The site addressed here on the bacterial toxin RelE poses a problem of mixed chemistry. A helix crowded with glutamates and basic residues, with leucine and aromatic side chains among them, lies beside a short strand and loop. A binder must accommodate both charges and nonpolar surfaces within a small area.

The target sequence is: MINSPCYNWHSVDERPVRWMGSSLDDLKEFPREVMQSMGHALDDAQRGGKSHHAKPLVGFGGAGVLEVVENHDGDTYRAVYTVKFEEAIYVLHAFQKKSRSGIKTSQGDLQKIERRLREARELHEEWRKHQDERG

The starting design, a 77-residue minibinder, is: SILAFARRARRRARDGEDADDASSLGDMIYQLMRPFGLSGDPADVEEFRRALLRFLRRRARRSPLAARLAEELERER

In silico complex, binder last:
């Protein structure tokens, strides 16, 4: 699941994960336990469920964007992904909030999430066109 | 081939000067390519070509590289 699953325009029974930007590489830098927990949450999302640890992302509530938060050894790790697109789960960003910072999600992290959500919408619209042309 | 074009375009975008904009351009080319890349079906190839051209034209307003890539794609008929 964490490995980049192969998919195509021919739908599968569960939605594949699409990793936006560097999000997969970023998540692979997390401690093993964190990576496994987040993989479990993504597995749930792929089957149409919702991990008990997933919450709507503040400021993105209407967009169908969830956040999973994991604490490990005094650091906080976050993964942000979409659930409203029928063709795929788009992972928008994975990042660490260092305990020493005292600052919540940085402006840079928010800008990545916003940009990659716009990009996911573009991919969704291309998918819609693809479905329409195929009839 | 359109897949070879897309791979070259992605590399050119990655080597570009503006990391954020260049990274987004290359990443989106990759994302558009992924659903088509294993098929080989001529209909899928043509649909990918159209999707890629639409995307490059949208980006051309703020990306000179995207504009050049759109023109190159048009010429490879």
């Amino acid at each position: 699941m964490i490995n980049s699953p192969c998919y195509n325009w021919h739908s599968v029974d569960e939605r594949p994960v699409r990793w936006m930007g560097s999000s997969l590489d970023d998540l692979k830098e997390f401690p093993r336990e964190v990576m496994q927990s987040m993989g479990h949450a993504l597995d749930d999302a792929q089957r149409g469920g919702k991990s008990h640890h997933a919450k709507p992302l503040v400021g993105f509530g209407g967009a169908g964007v969830l956040e999973v938060v994991e604490n490990h050894d005094g650091d906080t790790y976050r993964a942000v992904y979409t659930v409203k697109f029928e063709e795929a789960i788009y992972v928008l960003h994975a990042f660490q909030k260092k305990s020493r910072s005292g600052i919540k999600t940085s402006q840079g992290d928010l800008q990545k999430i916003e940009r990659r959500l716009r990009e996911a919408r573009e991919l969704h619209e291309e998918w819609r066109k693809h479905q329409d042309e195929r009839g | 081939s359109i897949l070879a074009f897309a791979r070259r375009a992605r590399r050119r975008a990655r080597d570009g000067e503006d990391a954020d904009d260049a990274s987004s351009l290359g990443d989106m080319i990759y994302q558009l390519m992924r659903p088509f890349g294993l098929s080989g079906d001529p209909a899928d190839v043509e649909e990918f070509r159209r999707a890629l051209l639409r995307f490059l034209r949208r980006r051309a307003r703020r990306s000179p590289l995207a504009a050049r890539l759109a023109e190159e794609l048009e010429r490879e008929r």

Every structure and outcome described here comes from computational prediction, and none from a binding measurement. The binder's second helix meets the target's strand and the stretch from E119 to H130, while its third presents arginines to target E122, E126 and E133. Each variant is compared with the parent sequence, the best design so far, and its changes are discarded unless stated otherwise.

## Variant 1

With A51->N, predicted binding deteriorates sharply versus the parent sequence. Binder A51, in the third helix, rests against target E126. The variant has no reliable pose, which suggests that this spot cannot accommodate a larger, polar side chain.

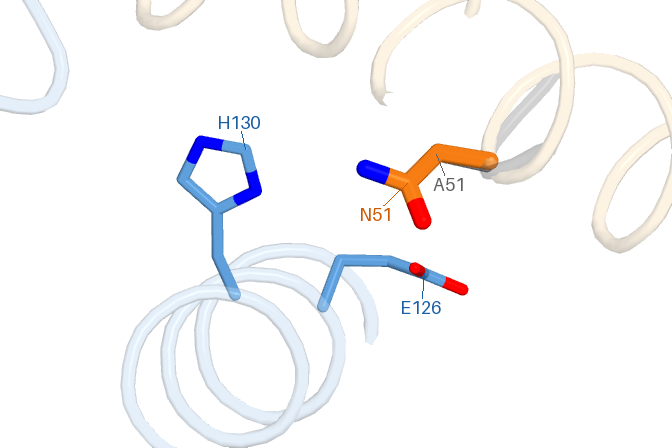
A51->N overlaid on the parent pose near target E126 and H130, with the old side chain gray, the new one orange and target residues blue. Each close-up shows one of several predicted models, with close polar atoms joined by dashes; only those that persist from model to model count as bonds in the text.

## Variant 2

When Q31->I is introduced, predicted binding declines steeply. Binder Q31, in the second helix, hydrogen-bonds to target R18 and the W19 backbone while lying against L123. Isoleucine has no polar side-chain atoms for such bonds, a plausible reason why no dependable complex emerges.

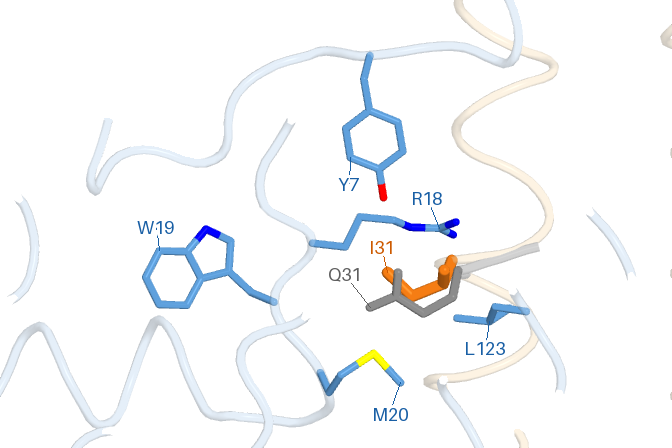
Q31->I overlaid on the parent pose near target R18, W19 and L123.

## Variant 3

Together, L32->R, E47->R, A51->K and F55->W seem to hurt modelled binding badly. In the parent, binder L32 touches target L123 and E126, E47 hydrogen-bonds to H130, and F55 grazes E122. Long, charged side chains at 32 and 51 may crowd the interface, but the loss of a credible pose cannot be assigned to one change.

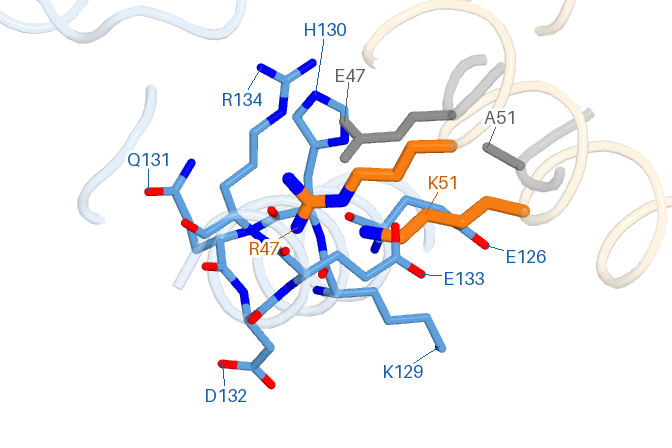
E47->R and A51->K overlaid on the parent pose near target E126, H130 and E133.

## Variant 4

For S24->F, Q31->S, P35->M and F36->L, predicted affinity is far lower, and the pose is uncertain. The binder gives up the S24 hydroxyl that bonds to target E119, the Q31 amide, and the F36 ring against target H130. Binder P35 only skims target R18, so it has little contact to lose.

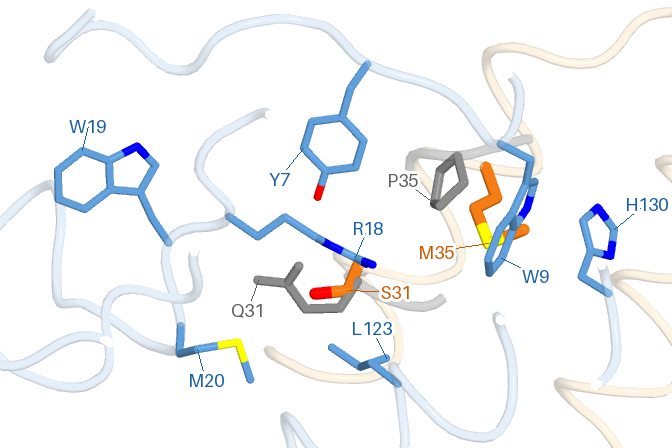
Q31->S and P35->M overlaid on the parent pose near target R18, W19 and L123.

## Variant 5

With Q31->S alone, affinity will probably decrease greatly, again without a settled pose. This change could therefore account for the previous result by itself. Serine is polar but short, so together with the isoleucine result it suggests that binder position 31 needs both reach and hydrogen bonding.

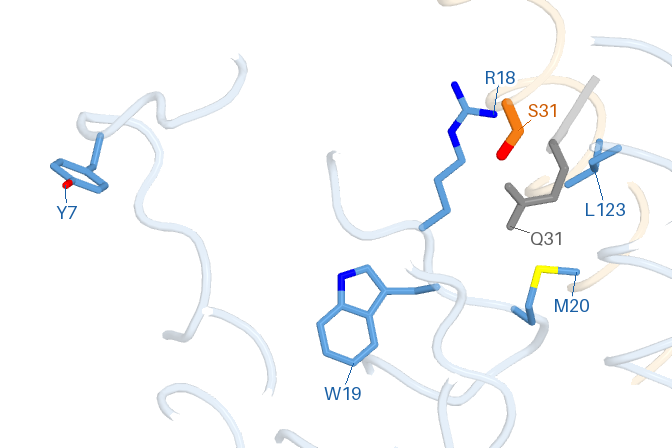
Q31->S with target R18, W19 and L123.

## Variant 6

The prediction for F36->D is much worse binding, with no trustworthy placement. Binder F36, in the second helix, lies against target H130. Aspartate presumably fails to replace that broad ring contact, and it adds negative charge near an already acidic helix.

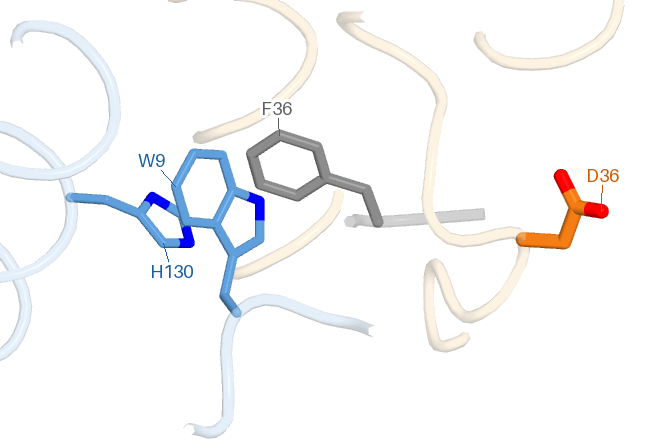
F36->D overlaid on the parent pose near target W9 and H130.

## Variant 7

With P35->Q, L38->W, A51->K and R58->N, computed binding deteriorates severely. Binder L38 is a loop residue without a lasting target contact, but R58 forms a salt bridge with target E126. Removing that charge and enlarging position 51 are both plausible reasons why the pose becomes unreliable.

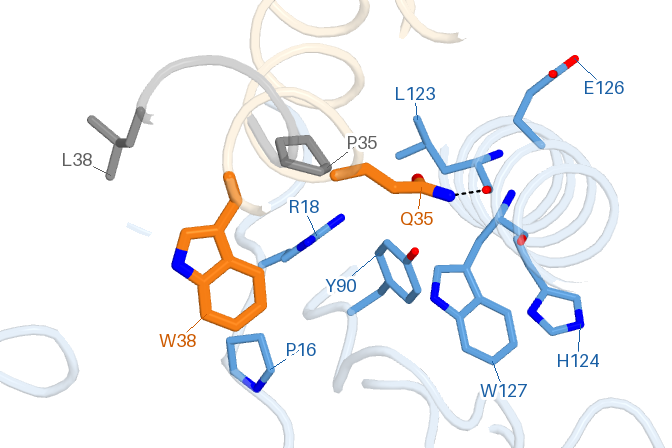
P35->Q and L38->W with target R18, L123 and W127.

## Variant 8

When L32->A, R50->W, R54->H and R59->M are introduced, predicted binding declines drastically. The three binder arginines pair with target E133, E126 and E122, respectively, and alanine shortens the side chain facing target L123. No convincing complex remains, consistent with a need for positive charge along the third helix.

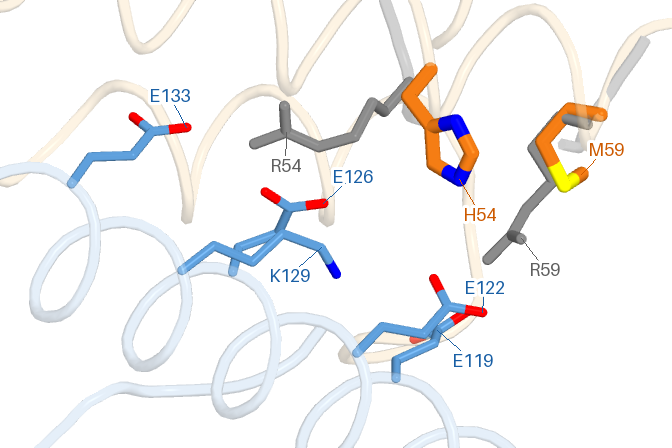
R54->H and R59->M overlaid on the parent pose near target E122, E126 and K129.

## Variant 9

The combination M28->I, P35->L, L38->E and R59->D appears very damaging to predicted binding. Flexible binder M28 spans target E119, E122 and L123, which a branched isoleucine may not manage. Aspartate at 59 would also repel its former partner, target E122. Without a defined pose, these explanations remain conjecture.

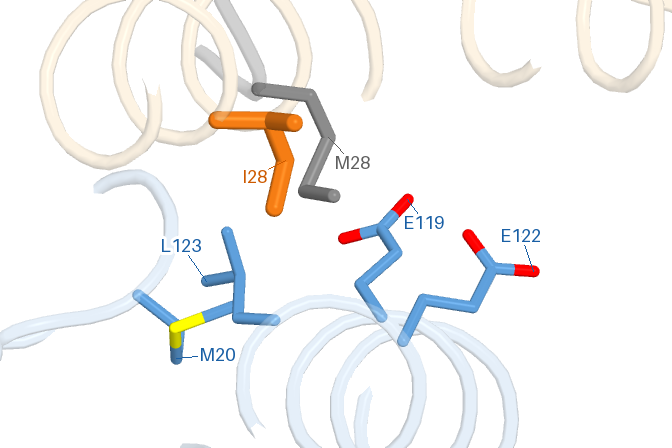
M28->I with target E119, E122 and L123.

## Variant 10

For D27->P, P35->F, A43->R and R58->H, modelled affinity is much lower and the placement doubtful. Binder D27 hydrogen-bonds to the target G21 backbone, whereas A43 has no consistent partner. Proline removes that bonding group and may distort the second helix, while histidine at 58 probably forfeits the salt bridge.

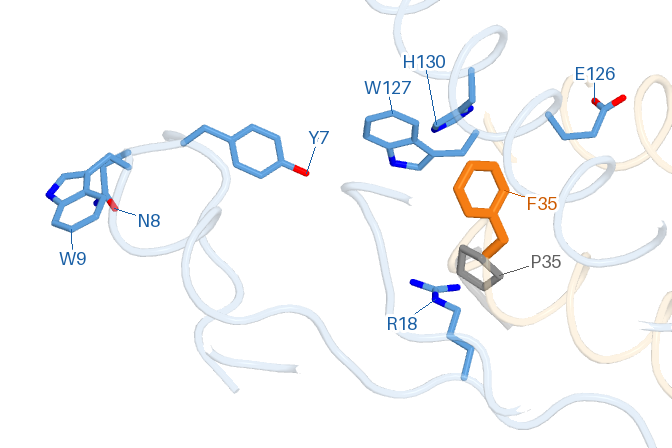
P35->F with target R18, W127 and H130.

## Variant 11

Given R10->M, G16->P, P35->I and E47->Q, affinity is expected to increase. Binder I35 now nestles against target L123 and W127, a nonpolar patch that proline leaves unused. Binder Q47 keeps the hydrogen bond to target H130 and touches E133 without the former like-charge repulsion. Binder positions 10 and 16 stay clear of the target, and Q31 loses its bonds to R18 but retains that to W19.

Positions 35 and 47 offer the likeliest explanations, although neither is isolated. All four changes are carried forward in the new parent sequence.

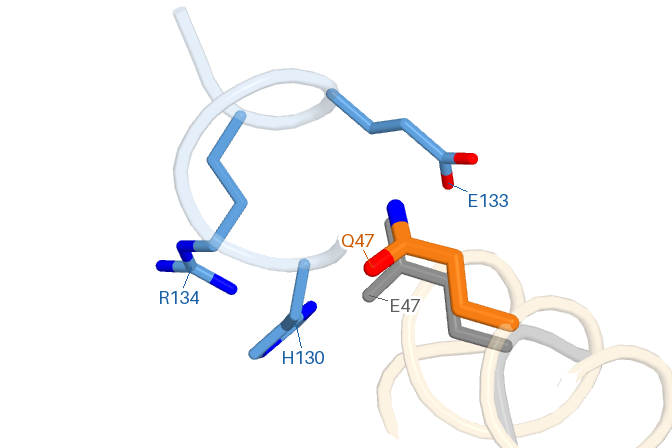
E47->Q with target H130, E133 and R134.

## Variant 12

In short, A22->V, M28->R, R34->Q and I35->V predict far worse binding. Binder R28 gains a salt bridge with target E122 but abandons L123, and V22 only brushes R115, which alanine contacts firmly. Binder Q34 and V35 both meet target R18, with V35 retaining the nonpolar patch. Elsewhere, binder A51 leaves target E126, and R58 loses a bridge that it makes to E122 in this parent. The new ion pair seems poor compensation for these losses.

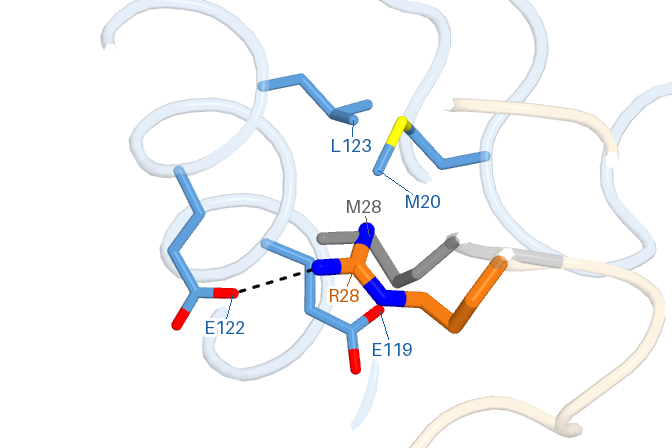
M28->R with target E119, E122 and L123.

## Variant 13

With S24->D, Q47->K, R54->A and R59->K, predicted binding deteriorates. Binder D24 pairs with target R115 and R116 but faces the like charge of E119, its former hydrogen-bond partner. Binder K47 trades the H130 bond for a bridge to target E133, A54 loses the bridge to E126, and K59 keeps E119 but not E122. The new pairings apparently do not repay those surrendered.

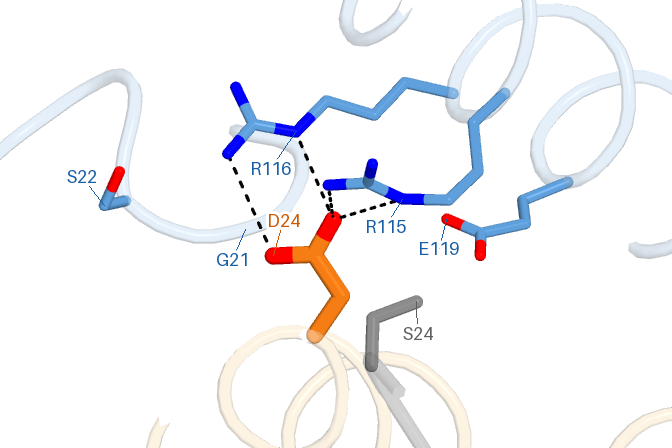
S24->D with target R115, R116 and E119.

## Variant 14

When R58->H is introduced alone, modelled binding declines. Binder R58 bridges target E122 and E126, whereas the shorter, largely neutral histidine hardly reaches E122. A new salt bridge between binder D20 and target R115 does not appear to make up the difference.

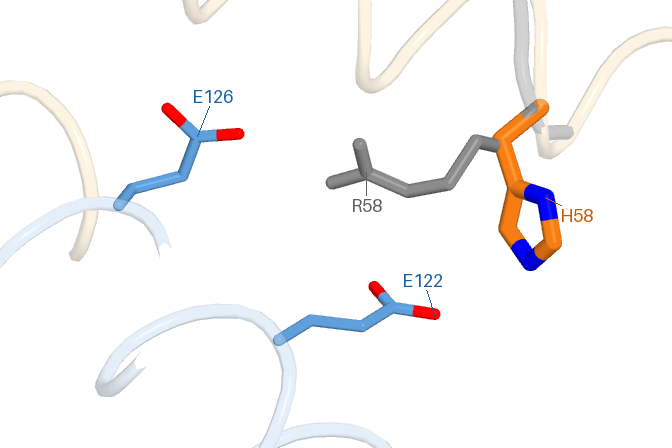
R58->H with target E122 and E126.

## Variant 15

Jointly, M28->R, Q31->V, Q47->Y and R54->H seem to hurt predicted binding greatly, leaving no dependable pose. They replace the binder side chains that engage target L123, W19, H130 and E126. Valine at 31 echoes the earlier isoleucine, though any of the four could contribute.

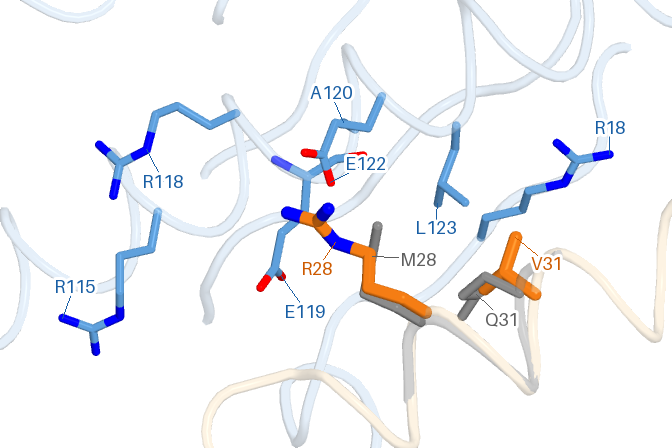
M28->R and Q31->V overlaid on the parent pose near target R18, E122 and L123.

## Variant 16

For A22->V alone, predicted affinity is lower. Binder position 22, in the second helix, slips from close contact with target R115 to a glancing one, although binder D44 and Q47 gain contact with target H130. Valine's branching may suit this helical position less well than alanine.

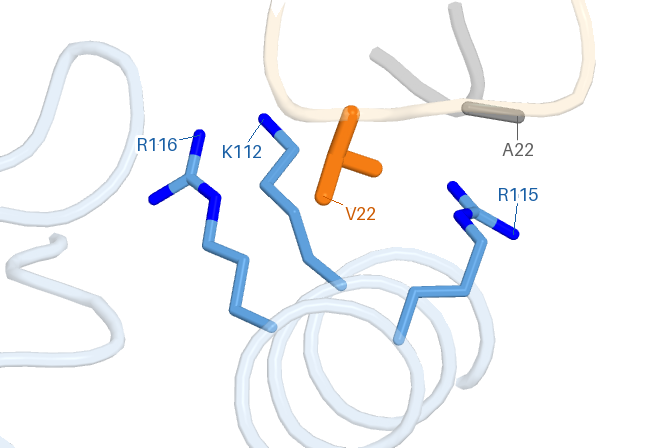
A22->V with target K112, R115 and R116.

## Variant 17

With Q47->H, computed affinity will probably increase. Binder Q47 hydrogen-bonds to target H130 and touches E133. Histidine instead bonds to E133 and to both the side chain and backbone of E126, while its ring lies against K129 and H130. A flat, polar ring thus seems well matched to this turn of the target helix.

Nearby, binder F36 gains target E126 and W127, I35 shifts from W127 to R18, and L32 releases E126. The change is kept.

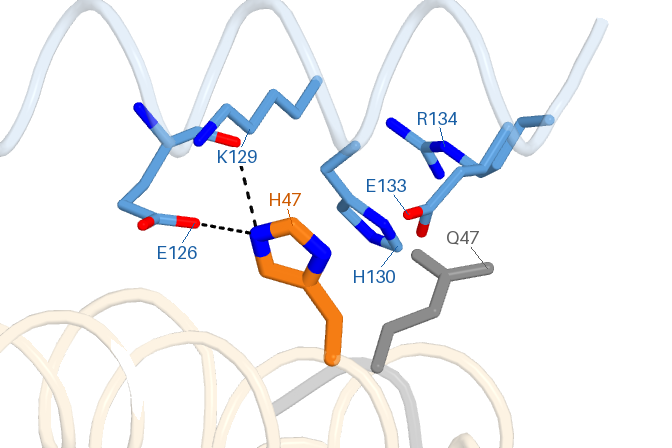
Q47->H with target E126, K129, H130 and E133.

## What the target asks of a binder

The best design overall carries R10->M, G16->P, P35->I and E47->H. It has a confidently modelled interface and is predicted to bind far better than the starting design.

Its sequence is: SILAFARRAMRRARDPEDADDASSLGDMIYQLMRIFGLSGDPADVEHFRRALLRFLRRRARRSPLAARLAEELERER

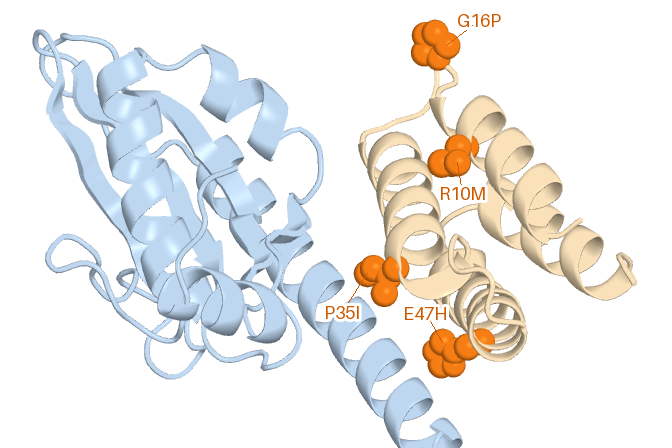
The final complex, with the target pale blue, the binder pale orange and side chains that differ from the start as orange spheres.

The predictions favor a nonpolar center, with binder M28, L32 and I35 around target L123, and an aromatic F36 against W127 and H130. Polar anchors flank it: binder Q31 reaches the target W19 backbone, S24 bonds to E119, and H47 sits among E126, H130 and E133. Arginines at binder positions 50, 54, 58 and 59 complement the target's glutamates, although only R58 is tested alone.

The predictions also favor keeping alanine at binder positions 22 and 51. They argue against short or nonpolar replacements for Q31, an acid at 36, and trading established nonpolar contacts or hydrogen bonds for new salt bridges.